The target was the universal stress protein UspA from Haloferacales, possibly a single domain of it. Its binding site comprised a strand, the neighbouring helices and the surrounding loops.

Target sequence: MAYDRIVVATEGSPCANRGVERAIDLAAESGATVHAVYVVDQGIGRPGDWDIVVERQEAEGEDALDTVGDMGAEAGVEVEKHLRRGQPAEQIVGFTEGIDADLIVMGTCGRSGFDRFRHAGSTTERVLRRSSVPVLAVPPDEST

Starting binder, 63 residues: SRRATLILREANGTVRITGEHEEIVDLFLRELDEYYEALENGTPSEPPIKEFELVVYDEEDLQ

Co-folded model of the target and the binder:
Amino acid sequence: MAYDRIVVATEGSPCANRGVERAIDLAAESGATVHAVYVVDQGIGRPGDWDIVVERQEAEGEDALDTVGDMGAEAGVEVEKHLRRGQPAEQIVGFTEGIDADLIVMGTCGRSGFDRFRHAGSTTERVLRRSSVPVLAVPPDEST
Amino acid sequence: SRRATLILREANGTVRITGEHEEIVDLFLRELDEYYEALENGTPSEPPIKEFELVVYDEEDLQ
């Protein structure tokens, strides 16, 4: 399979790292560029706390994207880092369409994550329902 | 009405299930939930599932 542009959605969580590793492996095999996307969710927080929450998410996003860049460099894979703002699924799908990407890769946190962390599960479901390109979901392995 | 395929890449093989897009997305989400429930309960899936992929087609692409 030949990919040119792979989008990987990262949330800075351990679950996201497995998706990043898989995206980098696929890119190394096909010569693709990895587009790492972190979305600052503007629907988080209450009036009055919003600036602090946004600043922390932006810092976390930059750190997560830097980590993806480092992983790509170690594998000889080109990584472009993208910090986006808005509703996560909308931003992931919209960015993918905007660059004509070939694949979306997402790490997932599992059923207990979906049930307990409804936001993360809601993002995966919304991406699956909206995407016009393949979506690859990478679960944690049995060792964890 | 778009069509889709769920691909389950297992340790010893690949399962492909094709159908109507929304039904395949529902199945994808259900298979993910079942996989993670099995991990949490210490009831390993057999064979282990490495990844889940959704492929979406336009009807034109399937003719």
């Amino acid at each position: 399979m030949a990919y040119d542009r792979i989008v990987v959605a990262t949330e800075g969580s351990p679950c996201a790292n497995r998706g990043v590793e898989r995206a980098i492996d696929l890119a190394a095999e096909s010569g693709a560029t990895v587009h790492a996307v972190y979305v600052v969710d503007q629907g988080i927080g209450r009036p009055g706390d919003w600036d602090i929450v946004v600043e922390r998410q932006e810092a976390e996003g930059e750190d997560a994207l830097d980590t993806v860049g480092d992983m790509g460099a170690e594998a000889g894979v080109e990584v472009e880092k993208h910090l986006r703002r808005g509703q996560p699924a909308e931003q992931i799908v919209g960015f993918t369409e905007g660059i004509d990407a070939d694949l979306i890769v997402m790490g997932t946190c599992g059923r207990s994550g979906f049930d307990r962390f409804r936001h993360a599960g809601s993002t995966t479901e919304r991406v699956l329902r909206r995407s016009s390109v393949p979506v690859l979901a990478v679960p944690p392995d049995e060792s964890t | 009405s778009r069509r889709a395929t769920l691909i389950l890449r297992e340790a010893n093989g690949t399962v492909r299930i094709t159908g109507e897009h929304e039904e395949i997305v529902d199945l994808f989400l259900r298979e993910l939930d079942e996989y993670y429930e099995a991990l949490e309960n210490g009831t390993p899936s057999e064979p282990p599932i490495k990844e889940f992929e959704l492929v979406v087609y336009d009807e034109e692409d399937l003719q």

The binder's third strand paired with target V135 and A137, while its first helix lay across target E125, L128 and R129 and extended toward the loops. All structures and binding outcomes here were predicted from models, not measured.

## Variant 1: position 29

With L to H at position 29, predicted engagement with the target faded. The helical leucine had rested against target E125 and L128. Histidine kept E125 but exchanged L128 for H119, and binder Y36 lost target T108. A polar ring may have suited this partly hydrophobic spot less well.

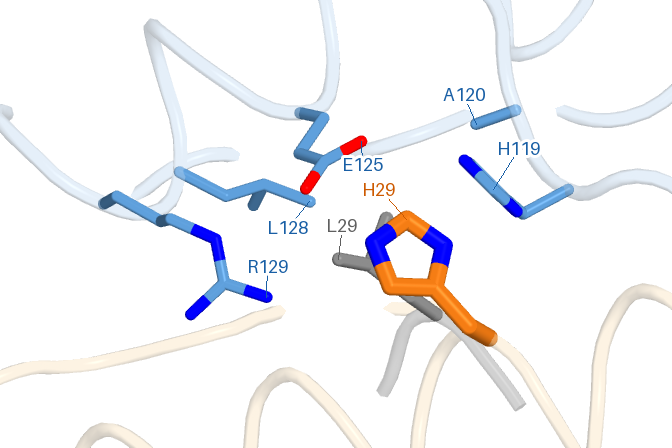
L to H at position 29, with the old side chain gray, the new one orange, and target H119, A120, E125, L128 and R129 blue. Dashes in these pictures mark polar contacts in a single prediction; a bond that most other predictions lack is treated as absent in the text.

## Variant 2: position 54

Placed in the parent sequence, L to W at position 54 shifted predicted binding sharply for the worse. Leucine had packed against target L128 while its backbone hydrogen-bonded to V135. The variant could not be positioned reliably, so I can only infer that the indole was too bulky to fit beside the paired strands.

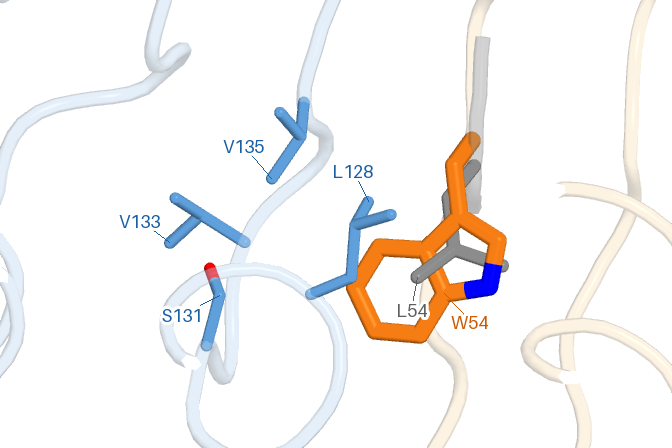
L to W at position 54, with target L128, S131, V133 and V135.

## Variant 3: position 29

Judged against the parent sequence, L to V at position 29 made the modelled hold neither firmer nor looser. The shorter valine still touched target E125 but no longer reached L128, suggesting that this particular contact was dispensable. Leucine stayed.

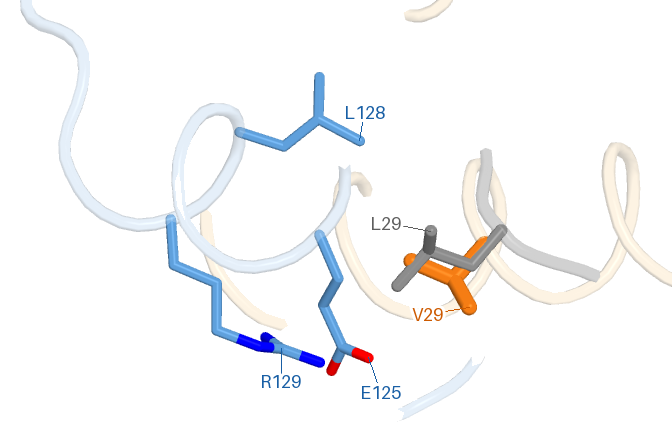
L to V at position 29, with target E125, L128 and R129.

## Variant 4: position 50

After K to Y at position 50, the complex was predicted to form as readily as before. This third-strand lysine had only grazed target P139, and tyrosine merely brushed R18, V138 and P139. The ring apparently found little to bury itself against, and it was not kept.

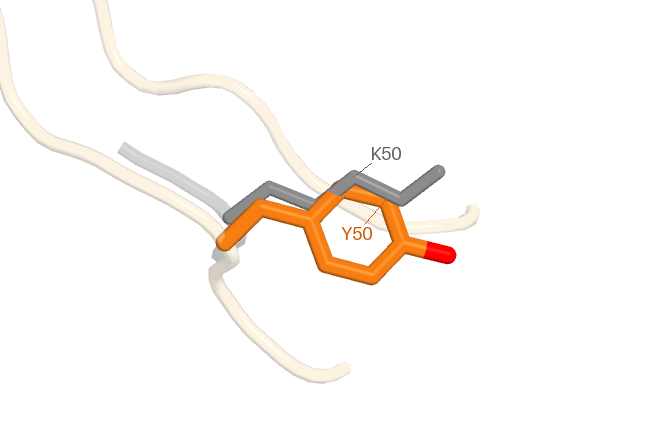
K to Y at position 50, with no target residue close enough to draw.

## Variant 5: positions 2, 25 and 48

Together, R to H at position 2, V to Y at position 25 and P to H at position 48 greatly weakened predicted binding. Neither histidine made a steady contact, whereas R2 had skimmed target S131 and S132 and P48 had leaned on target E142.

Tyrosine kept valine's contacts with target L128 and R129 and added E125, but binder D26 lost its salt bridge to R129 and binder L29 lost its packing. Crowding by the ring is plausible, although no substitution was tested alone.

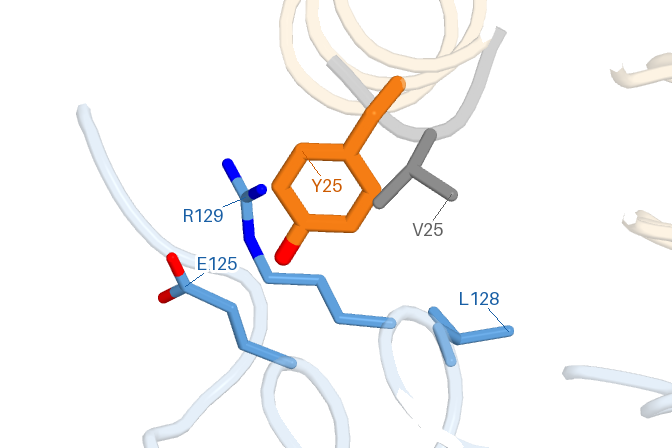
V to Y at position 25, with target E125, L128 and R129.

## Variant 6: position 52

Carrying F to V at position 52, the binder was expected to bind as before. The backbone hydrogen bond to target A137 survived, while the ring's packing on P139 disappeared. Binder L32 and I49 now met that proline, perhaps compensating. The parent sequence kept phenylalanine.

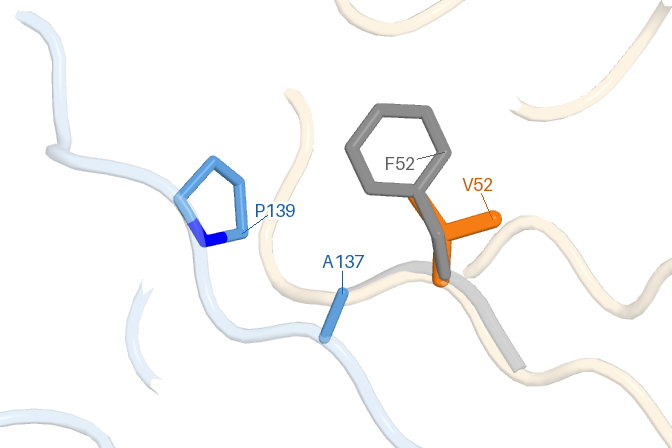
F to V at position 52, with target A137 and P139.

## Variant 7: position 56

With V to P at position 56, predicted engagement intensified. Valine, on the third strand, had hardly reached target S131 and S132, whereas proline settled against S132 and V133. Binder V55 also gained packing on target P134, and binder R2 a hydrogen bond to the target R129 backbone. Proline's restricted backbone may have fitted the strand to this loop, and it was carried forward.

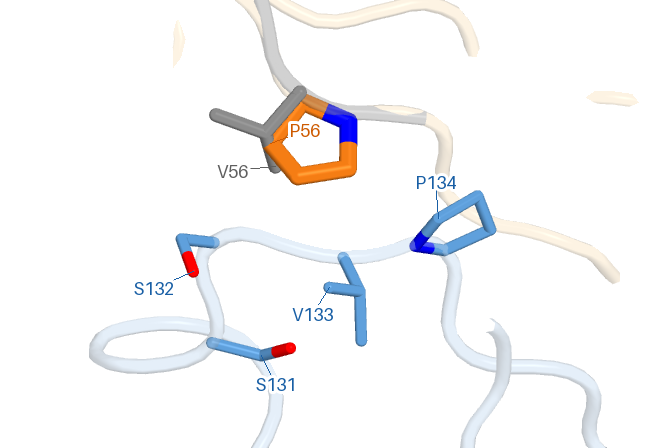
V to P at position 56, with target S131, S132, V133 and P134.

## Variant 8: position 28

Introduced into the new parent sequence, F to L at position 28 left computed binding where it was. The helical phenylalanine had spanned target L128 and A137, and leucine retained only L128. A smaller hydrophobic side chain seemed sufficient, but was not adopted.

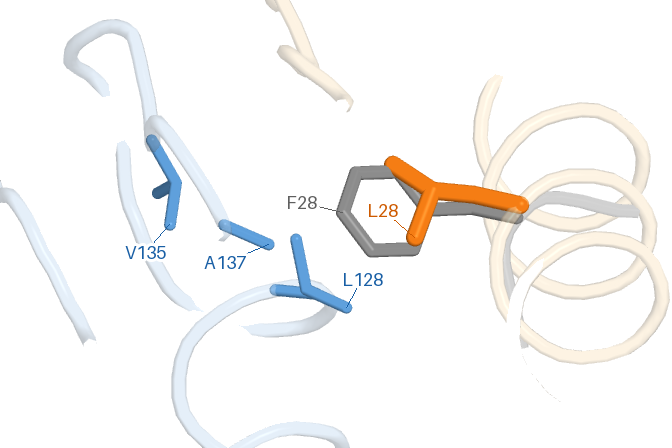
F to L at position 28, with target L128, V135 and A137.

## Variant 9: position 29

Compared with the parent sequence, L to M at position 29 gave much the same predicted hold. Methionine covered target E125 and L128 as leucine had. Binder H21 gained a hydrogen bond to the L128 backbone, while binder D26 came near the like-charged E125, possibly offsetting it. Leucine was retained.

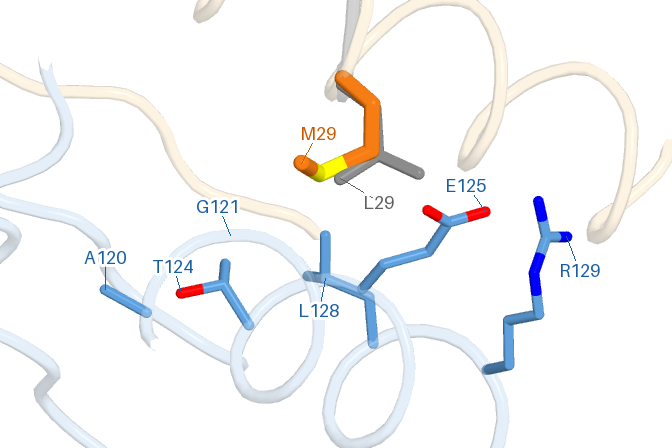
L to M at position 29, with target residues including T124, E125, L128 and R129.

## Variant 10: position 36

After Y to D at position 36, the complex was predicted to form more readily. The helical tyrosine had hydrogen-bonded to target T108 and packed against F117, P139 and P140. Aspartate instead lay against target G110 and R111 and hydrogen-bonded to H119, while binder Y35 and S45 picked up target E142. A compact carboxylate probably suited this arginine-rich loop, and D36 joined the parent sequence.

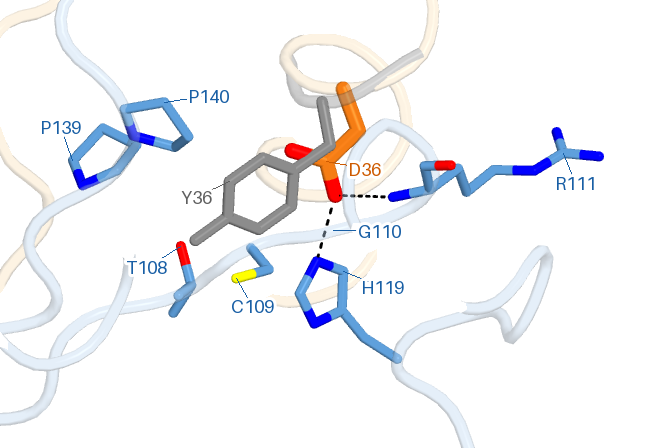
Y to D at position 36, with target residues including T108, G110, R111 and H119.

## Variant 11: position 10

E to K at position 10 left predicted binding unchanged and was not kept. Neither side chain made steady contact from the first strand, which probably explains the tolerance of a charge reversal. Contacts shifted elsewhere without net benefit, including binder D33 meeting target F117 and R118.

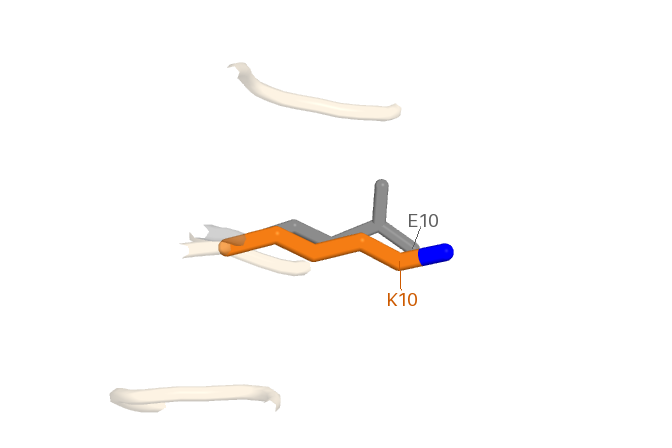
E to K at position 10, with no target residue near enough to show.

## Variant 12: position 45

With S to E at position 45, the binder was expected to bind as readily as its parent. The loop serine had hydrogen-bonded to target E142, whereas glutamate found no lasting partner, so that bond apparently contributed little. Serine stayed.

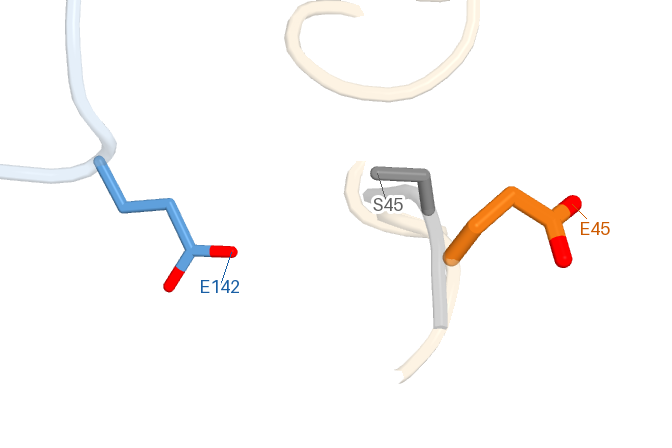
S to E at position 45, with target E142.

## Variant 13: positions 44, 47 and 50

With P to L at position 44, P to D at position 47 and K to R at position 50, modelled engagement intensified. Leucine touched target E142 more lightly than proline had, loop position 47 still had no steady contact, and arginine, like lysine, only skimmed the target.

Elsewhere, binder D33 and D36 gained hydrogen bonds to the backbones of target R118 and G110, respectively. Removing the prolines may have let the helix settle differently, but the contacts offered no clear explanation or individual credit. All three substitutions were carried forward.

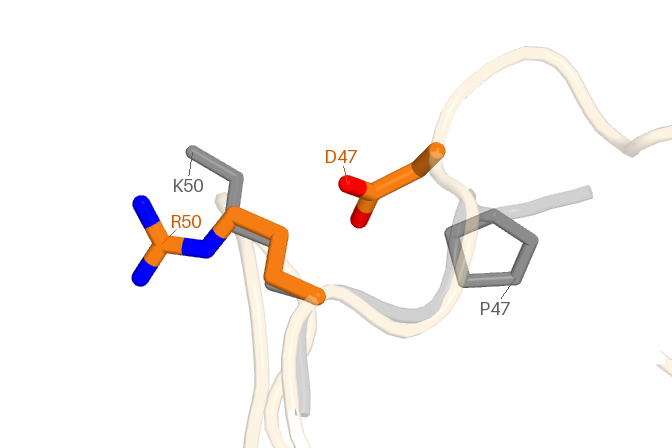
K to R at position 50 and P to D at position 47, with no target residue close enough to draw.

## Variant 14: position 55

Placed in this parent sequence, V to L at position 55 did not shift predicted binding. Both side chains rested on target P134 from the third strand, and the extra carbon found no new partner. Valine was retained.

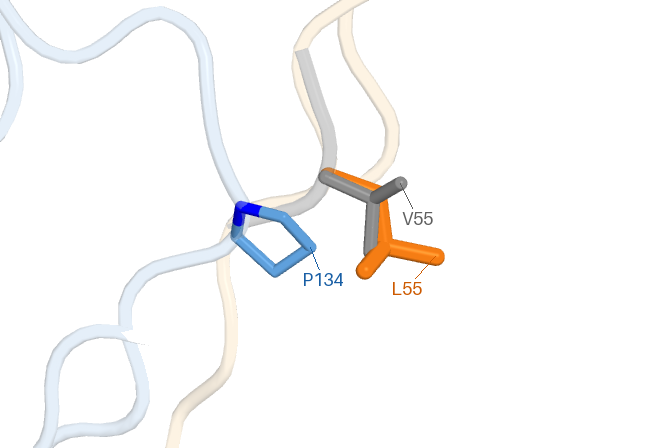
V to L at position 55, with target P134.

## Variant 15: position 29

Judged against the parent sequence, L to R at position 29 loosened the modelled hold. Arginine formed a salt bridge with target E125 and touched A120, but gave up L128 and approached the positive R129. Binder L32, D33 and D36 also lost contacts with the target loop. Repulsion and disturbed packing probably outweighed the new salt bridge.

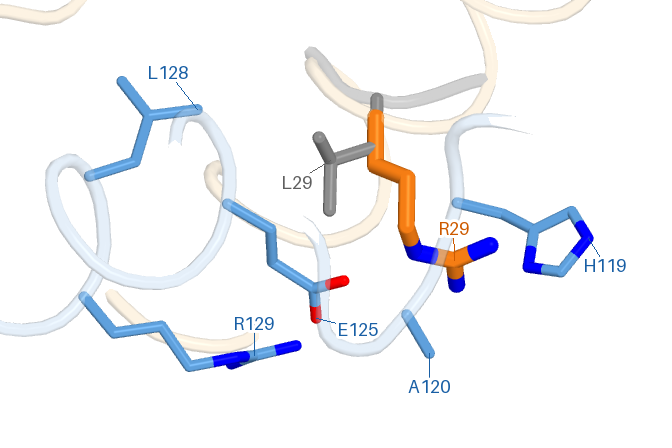
L to R at position 29, with target H119, A120, E125, L128 and R129.

## Variant 16: position 2

After R to T at position 2, the complex was predicted to form about as readily. Threonine lacked the first-strand arginine's hydrogen bond to the target S131 backbone, and binder D33 lost its contacts with target R118 and H119. None of these appeared essential. Arginine stayed.

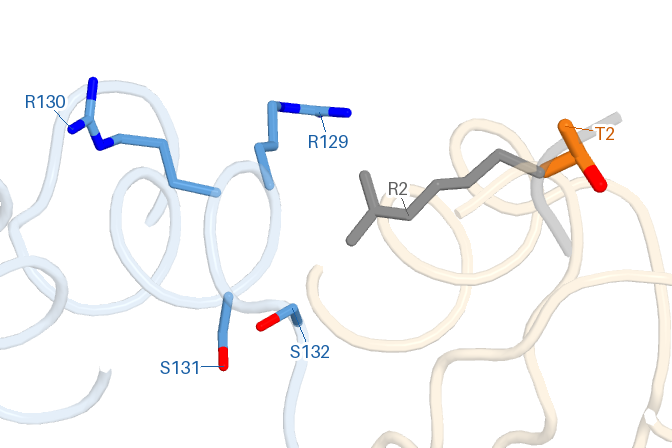
R to T at position 2, with target R129, R130, S131 and S132.

## Variant 17: positions 22, 51 and 56

Combined, E to W at position 22, E to D at position 51 and P to D at position 56 weakened predicted binding. Tryptophan forfeited a salt bridge to target R129, and D56 lost proline's packing on target S132 and V133. D51 preserved the salt bridge to target R22. The losses at positions 22 and 56 seemed the likelier causes, though neither was isolated.

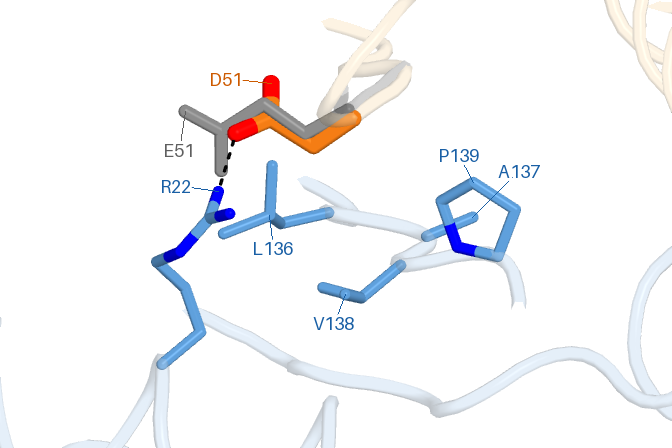
E to D at position 51, with target R22, L136, A137, V138 and P139.

## Variant 18: positions 29, 36 and 51

Carrying L to I at position 29, D to S at position 36 and E to D at position 51, the binder was expected to bind less readily. Isoleucine kept leucine's contacts and added target A120, and D51 kept target R22 and L136. Serine touched target H119 but lacked aspartate's hydrogen bonds to it and to the G110 backbone. That loss may have mattered most, although the substitutions could not be separated.

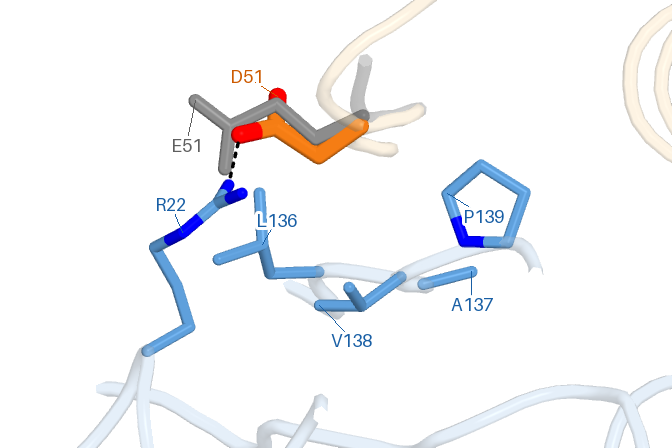
E to D at position 51, beside target R22 and L136 through P139.

## The best design

Variant 13 was the best overall, with predicted binding far better than that of the starting design. It carried D36, L44, D47, R50 and P56.

Final sequence: SRRATLILREANGTVRITGEHEEIVDLFLRELDEYDEALENGTLSEDPIREFELVPYDEEDLQ

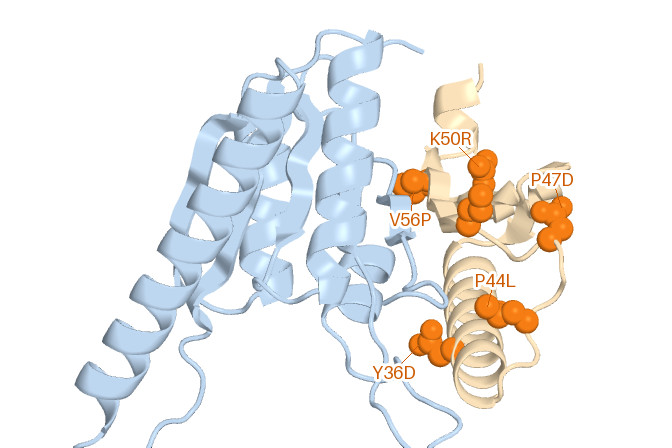
The whole final complex, with the target pale blue, the binder pale orange and side chains that differ from the start as orange spheres.

## What this target wants

The predictions favored a hydrophobic core around target L128, supplied by binder V25, F28, L29 and L54, with acidic E22 and D26 facing target R129. Position 28 tolerated leucine, and position 29 accepted valine or methionine but fared worse with histidine or arginine. Large aromatics looked best avoided at position 54 and, less certainly, at 22 and 25.

Along the strand, the favored models paired the backbones of binder positions 52 and 54 with target A137 and V135, placed an acid at 51 opposite target R22, and set a proline at 56 against target S132 and V133. On the helix, they preferred aspartate to tyrosine at position 36, where it could hydrogen-bond to target G110 and H119. Binder L44, D47 and R50 were supported only as a group, and single substitutions at the peripheral positions 2, 10, 45, 50 and 55 made little predicted difference.